Edits to a minibinder against RusA

The target was the crossover junction endodeoxyribonuclease RusA.

Target sequence: MQQFSITIPSKLVISSNRQAHVWLRKKLKDHCAEIIPKLAKTIEPVGKATIHVGVTKRTNNRYDPVNLTDTAKPIVDQLVKAGVLDEDDHRHVFGPWLYHKGIDRQLVDAMRFTVVLTDYTPDTPF

Starting binder sequence: QNPFMRARAAAETEPPAEVRRLPDRVVRVFPAEGGKFLVIQYRPEDNAFSYTLVTEERAREFLQ

Structure prediction before any mutation:
């Protein structure tokens, strides 16, 4: 249905395999709050959605995309605040589902997060 | 592939039907299947993109 991407400086990326200081979480939240409302001007309000988050890195070093959930969470929170989503609970968000999207050698000290909004269909294959 | 993904792929190689250059963003509009339009916003300061497949009427609203 629709997607958007934002670039997050690597120093603001939170990974669950390392401890994150409180000020880092605030800086990431503030970064998302500055960008997402501006993008939302051309994003359709949907109320609820299935959400996938594709991670693009500069290098091919091994990592677990799911460890970046705490980086994706502020993005989803801002979609609620911007009116794209009504809420961010399980009745409104199926996900966010993190995955490795690819490599972009033009990234400099940054990672790209590609957010895909599709119909809210919390139908699991199991 | 679904219509949204086909529209995105086509936008990589085809010129936009409309371009609106604003102080903080560039909005491009591409014709798509079924009388729909793909609206792409780029915000250079934030290196941020959005891609939204909409009706013609809604695309015009995004250009305002």
């Amino acid at each position: 249905m629709q997607q958007f991407s934002i670039t997050i400086p690597s120093k603001l990326v939170i990974s669950s395999n390392r401890q994150a200081h409180v000020w880092l979480r605030k800086k990431l939240k503030d970064h998302c709050a500055e960008i997402i409302p501006k993008l939302a001007k051309t994003i359709e309000p949907v109320g609820k959605a299935t959400i996938h988050v594709g991670v693009t890195k500069r290098t091919n070093n091994r990592y677990d995309p799911v460890n970046l959930t705490d980086t994706a969470k502020p993005i989803v929170d801002q979609l609620v605040k911007a009116g794209v989503l009504d809420e961010d609970d399980h009745r409104h968000v199926f996900g966010p589902w993190l995955y490795h999207k690819g490599i972009d050698r033009q990234l400099v000290d940054a990672m790209r997060f590609t957010v895909v909004l599709t119909d809210y269909t919390p139908d699991t294959p199991f | 592939q679904n219509p949204f993904m086909r529209a995105r792929a086509a936008a990589e190689t085809e010129p936009p039907a409309e371009v609106r250059r604003l102080p903080d963003r560039v909005v491009r509009v591409f014709p798509a299947e079924g009388g729909k339009f793909l609206v792409i916003q780029y915000r250079p300061e934030d290196n941020a993109f959005s891609y939204t497949l909409v009706t013609e009427e809604r695309a015009r609203e995004f250009l305002q």

All structures and effects on binding described here come from computation, not measurement.

In round 1, R25→E on the binder's second strand was predicted to be strongly deleterious. R25 had sat near the target's K41, another positive charge, so glutamate might have replaced repulsion with attraction. However, the variant could not be placed reliably on the target, and the contacts did not explain why. The starting design remained the running best.

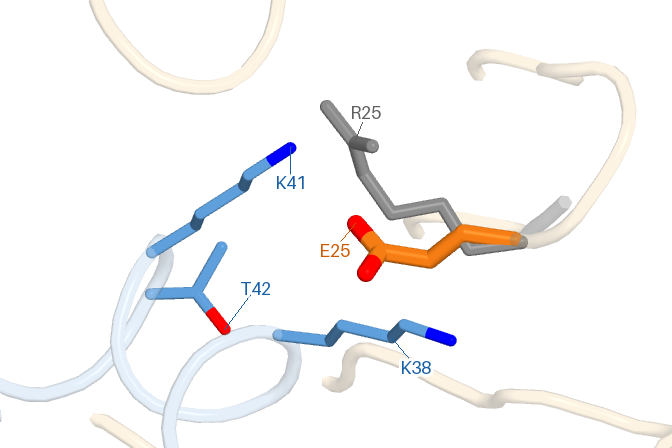
R25→E overlaid on the earlier pose, with the old side chain gray, the new one orange, and target K38, K41 and T42 blue. Throughout, dashed lines are the polar contacts of just the one model drawn; the text goes by what most predictions agree on, which may be fewer bonds.

Round 2 tried R58→G in the second helix, and computed binding went down sharply. The arginine had rested against target E44 and formed a salt bridge with it, whereas the variant had no dependable pose. Glycine cannot make that bridge and may also have loosened the helix. The edit was dropped.

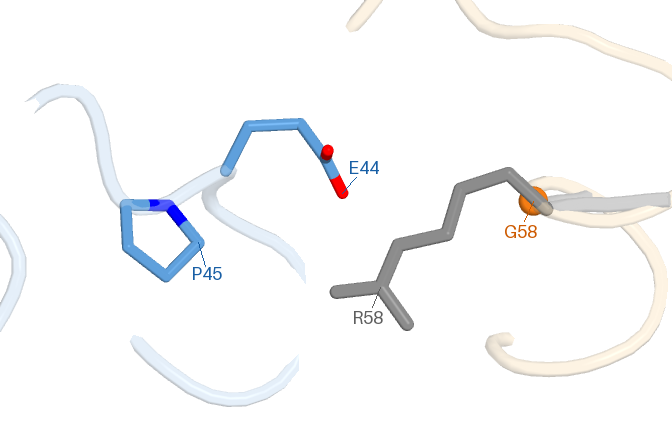
R58→G overlaid on the earlier pose, beside target E44 and P45.

With Q41→V on the third strand, round 3 ranked far higher. Glutamine had hydrogen-bonded to target T42 and the backbone of target L39. Valine gave up both bonds but still lay against T42, suggesting that a compact nonpolar group suited this spot on the target's helix. Elsewhere, binder M5 met target M1, binder D46 gained a salt bridge to target K38, and binder R43 no longer held its charge near that lysine. This variant became the running best.

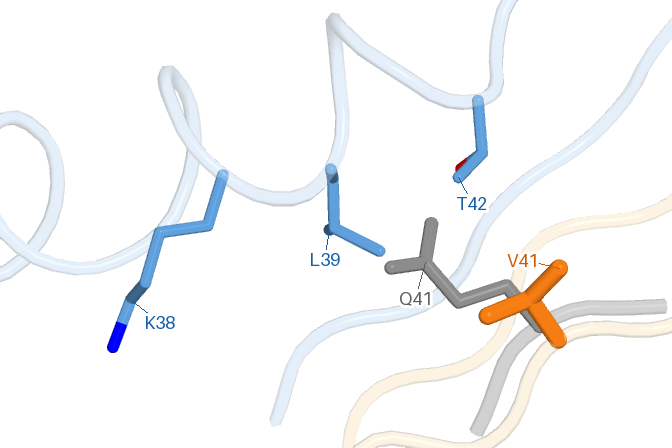
Q41→V with target K38, L39 and T42.

The edit in round 4, S50→F on the fourth strand, was expected to hurt. Serine's hydrogen bond to target T42 gave way to a ring touching target Q2, F4, T42 and I43. Meanwhile, binder F4, M5 and V41 each lost a contact, so the added bulk probably disturbed the surrounding fit. Serine was kept.

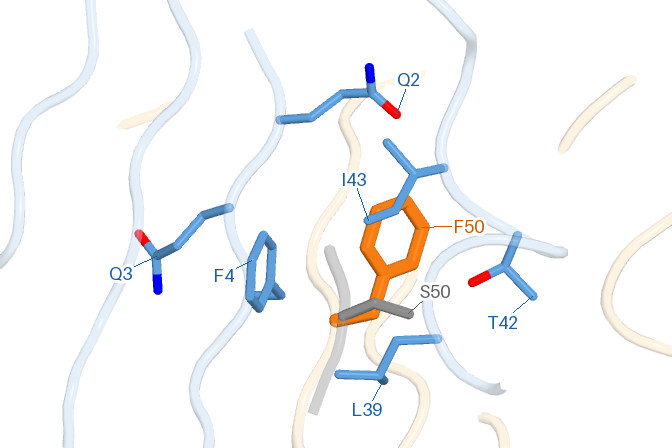
S50→F among target Q2, F4, T42 and I43.

Round 5 paired R8→E in the first helix with Y51→R on the fourth strand, and ranked lower. E8 still hydrogen-bonded to target Q3, and R51 preserved tyrosine's backbone pairing and packing with the same residue. Binder M5 lost target M1 while binder A48 gained target I6. These shifts did not clearly explain the decline, and neither edit was retained.

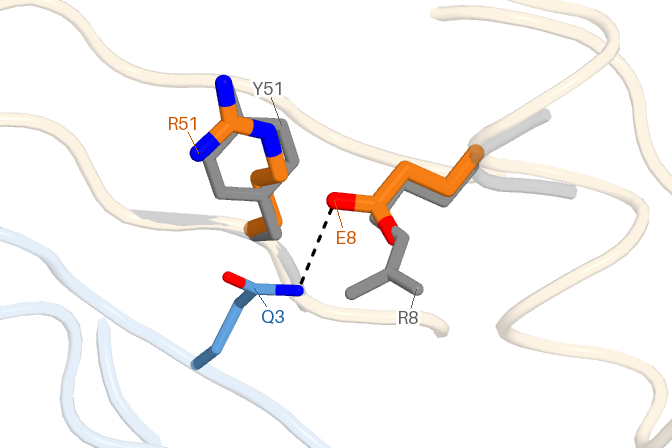
R8→E and Y51→R around target Q3.

Round 6 combined F4→W in the first helix with V41→D, and computed binding went far down. Binder F4 had covered target M1, Q2 and Q3, and V41 had touched target T42, but the variant's placement was uncertain. A larger ring might have crowded the first site, or a partly buried charge might have been costly at the second. Both edits were discarded without their effects being separated.

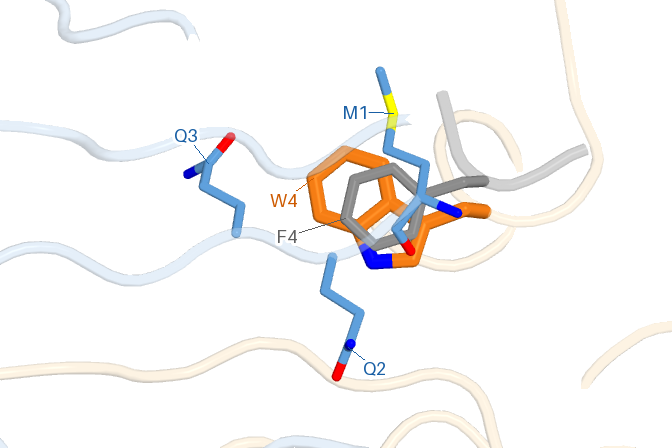
F4→W beside target M1, Q2 and Q3.

In round 7, the helix edits R8→N and R58→Y were together predicted to be strongly deleterious. R8 had hydrogen-bonded to target Q3 and R58 had paired with target E44, and no trustworthy pose showed what replaced these contacts. Losing the positive charge at 58 was a plausible cause, consistent with round 2, though this pair could not establish it. Both arginines stayed.

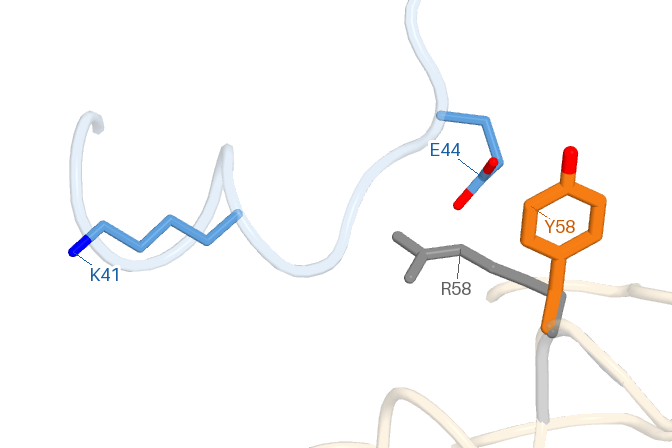
R58→Y overlaid on the earlier pose, near target K41 and E44.

F49→L, on the fourth strand, ranked lower in round 8 and was set aside. Both residues made the same backbone hydrogen bond with target S5, the kind that joins neighboring strands, and binder S50 even gained contact with target F4. The contacts left this result unexplained.

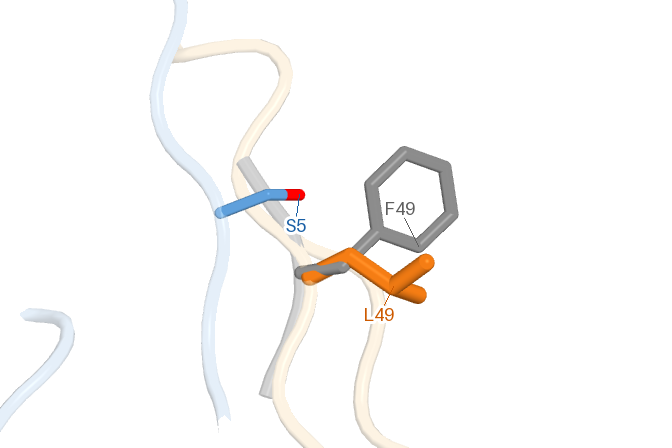
F49→L next to target S5.

Round 9 tested R8→S alone, which was predicted to be neutral. The short serine lost arginine's hydrogen bond to target Q3 and found no lasting contact of its own, so that bond apparently contributed little. The running best was unchanged.

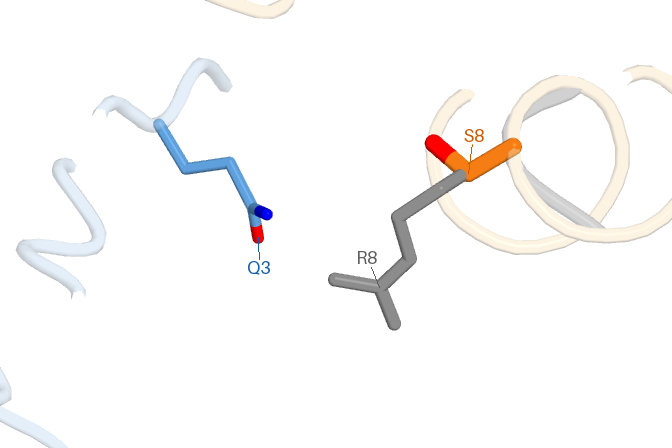
R8→S near target Q3.

In round 10, the binder edit F4→S was expected to hurt badly. Where phenylalanine had lain across target M1, Q2 and Q3, serine held no consistent contact, and the binder adopted a different pose. The broad aromatic ring probably helped anchor the first helix at the start of the target chain, and it was retained.

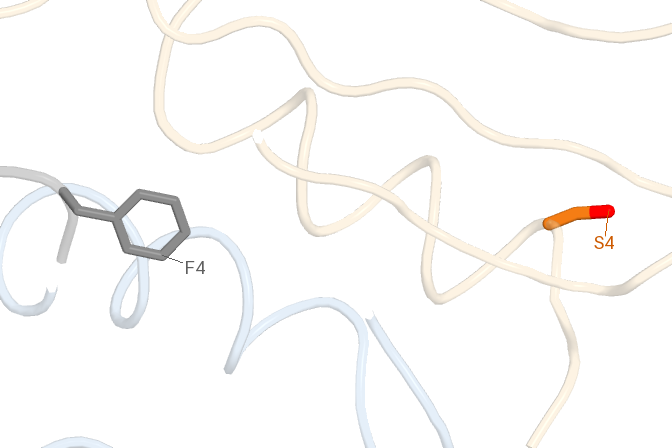
F4→S, with the old binder overlaid on the new pose.

Round 11 made two loop edits, N2→D and D46→S, and computed binding went down. D2 settled against target M1, which asparagine had only grazed. S46 stayed in touch with target I35 but lacked the salt bridge to target K38. That loss may have outweighed the new packing, although neither edit was tested alone. Neither was carried forward.

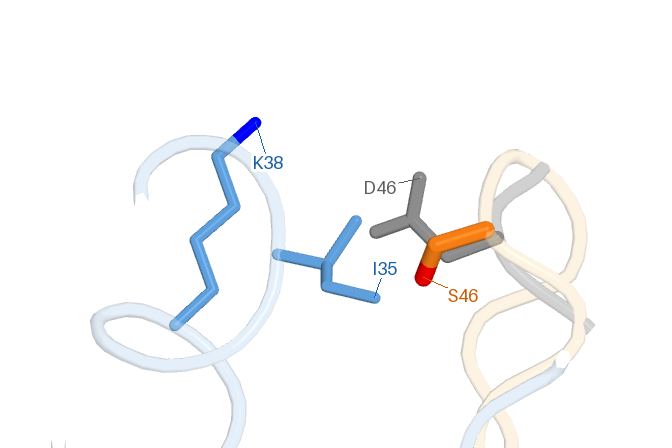
D46→S with target I35 and K38.

R43→F on the third strand, in round 12, was predicted to be beneficial. Arginine had leaned only on target K38, while phenylalanine spread over K38, L39 and T42. An uncharged ring likely suited the leucine, the threonine's methyl group and the lysine's hydrocarbon stem. Binder F49 and S50 also gained packing, although the side chain of binder N47 lost its hydrogen bond to target T7. F43 joined V41 in the running best.

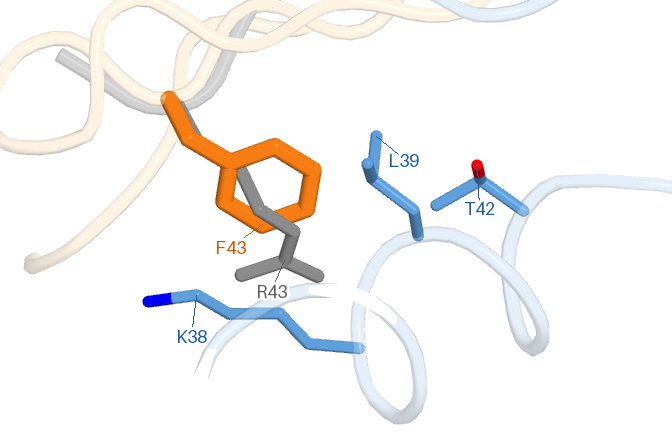
R43→F against target K38, L39 and T42.

Round 13 introduced S50→H and ranked far lower. Like serine, histidine touched target F4 and hydrogen-bonded to target T42, and it also reached target Q2 and I43. However, binder V41 and F43 both came away from T42. As in round 4, a larger residue seemed to gain contacts at its neighbors' expense, and the edit was dropped.

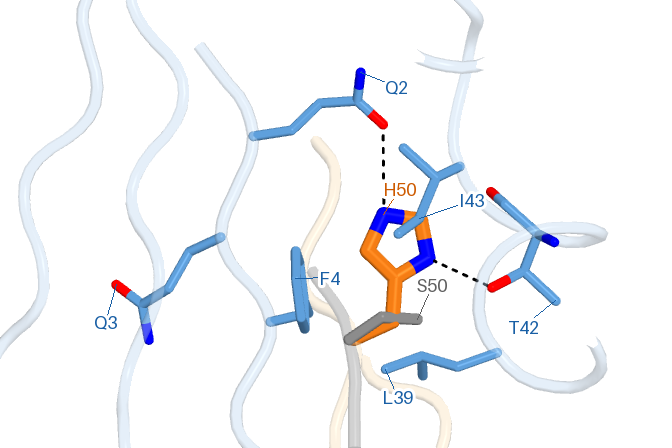
S50→H among target Q2, F4, T42 and I43.

At the same position, S50→R sent computed binding steeply down in round 14. No reliable complex emerged to compare with serine's fit against target F4 and T42. Arginine was probably too large for the space, in keeping with the other two replacements here. S50 stayed.

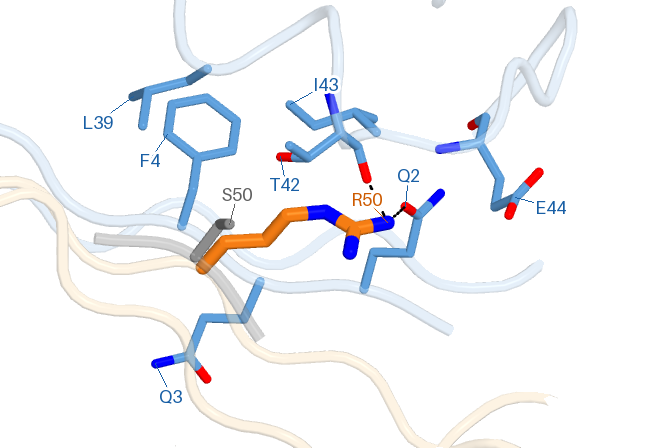
S50→R with target Q2, F4, T42, I43 and E44.

Round 15 brought N47→D and T52→F to the fourth strand, a pair expected to hurt severely. D47 kept asparagine's backbone hydrogen bond to target T7, adding a side-chain bond to it and a salt bridge to target R112. F52 exchanged threonine's hydrogen bond to the backbone of target T42 for packing against T42 and I43. Binder V41 and F43 again lost T42, which suggested crowding by the new ring. The pair was rejected.

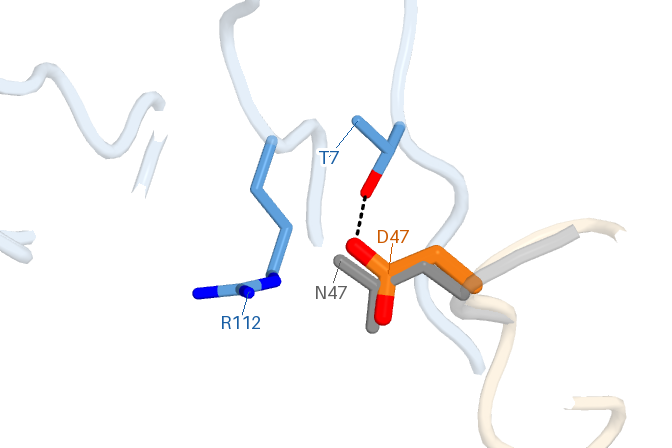
N47→D with target T7 and R112.

In round 16, N47→D came with F49→D instead, and computed binding went up. D47 again engaged target T7 and R112. D49 gave up the ring's packing against target S5 and R112, but kept the backbone pairing with S5 and formed further hydrogen bonds to it. Acidic side chains plausibly suited this patch of hydroxyl groups and positive charge, though neither edit could be credited alone. The result also pointed to T52→F as the likelier problem in round 15. Both aspartates entered the running best.

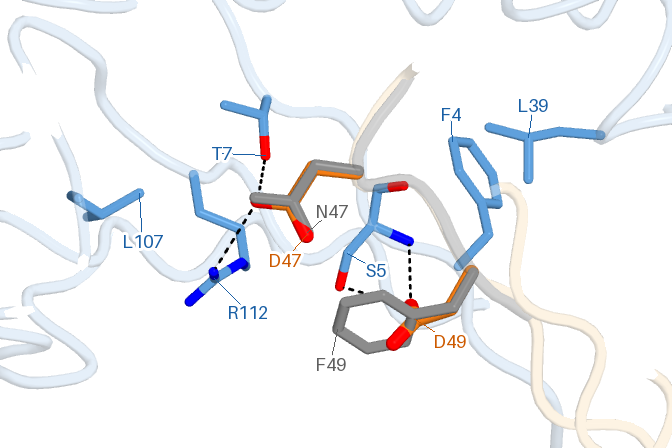
N47→D and F49→D near target S5, T7, L107 and R112.

Y51→T, in round 17, was predicted to be neutral. Threonine matched tyrosine's backbone pairing and packing with target Q3, suggesting that the ring was dispensable. Binder D49 lost its extra hydrogen bonds to target S5 with no evident net cost. The running best kept Y51.

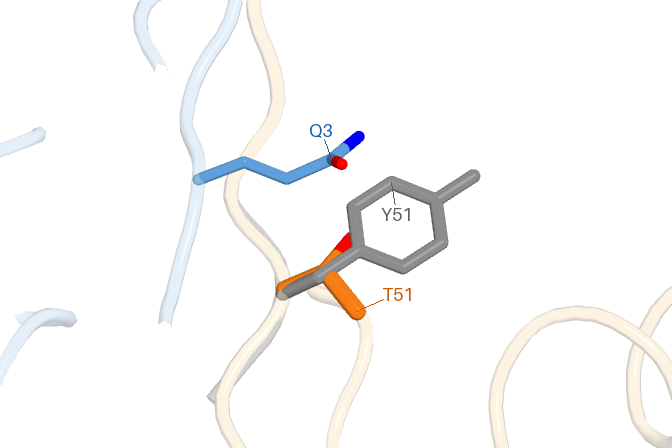
Y51→T beside target Q3.

The best design overall carried Q41→V, R43→F, N47→D and F49→D. It ranked far higher than the start, and its interface was predicted with confidence.

Final binder sequence: QNPFMRARAAAETEPPAEVRRLPDRVVRVFPAEGGKFLVIVYFPEDDADSYTLVTEERAREFLQ

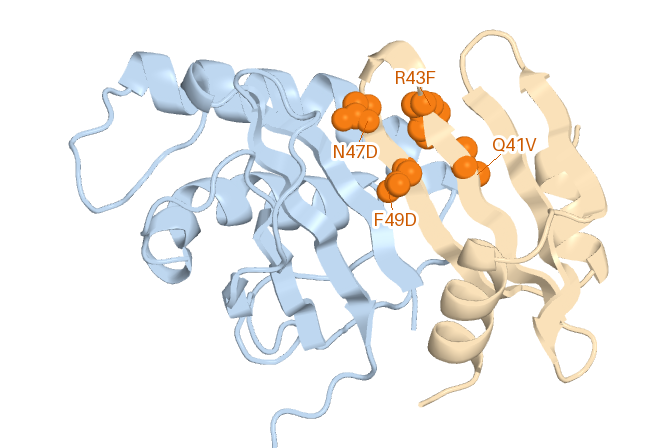
The final complex, with the target pale blue, the binder pale orange, and side chains that differ from the start as orange spheres.

Against this target, the predictions favored a binder whose fourth strand paired, through the backbone at 49 and 51, with target S5 and Q3. They preferred aspartates at binder 47 and 49 together, near target S5, T7 and R112, and nonpolar side chains facing the target's helix around L39 and T42, namely valine at binder 41 and phenylalanine at 43. Around this center, they favored keeping binder F4 against the target's first residues, R58 opposite target E44, and probably D46 opposite target K38. Binder positions 8 and 51 were less demanding, accepting serine and threonine respectively.

The predictions disfavored serine at binder 4, glutamate at 25, leucine at 49, glycine at 58, and bulk in place of the small hydroxyl side chain at 50 and probably at 52. Extra contacts at those last two positions were not expected to help when they came at the cost of the nonpolar packing on target T42.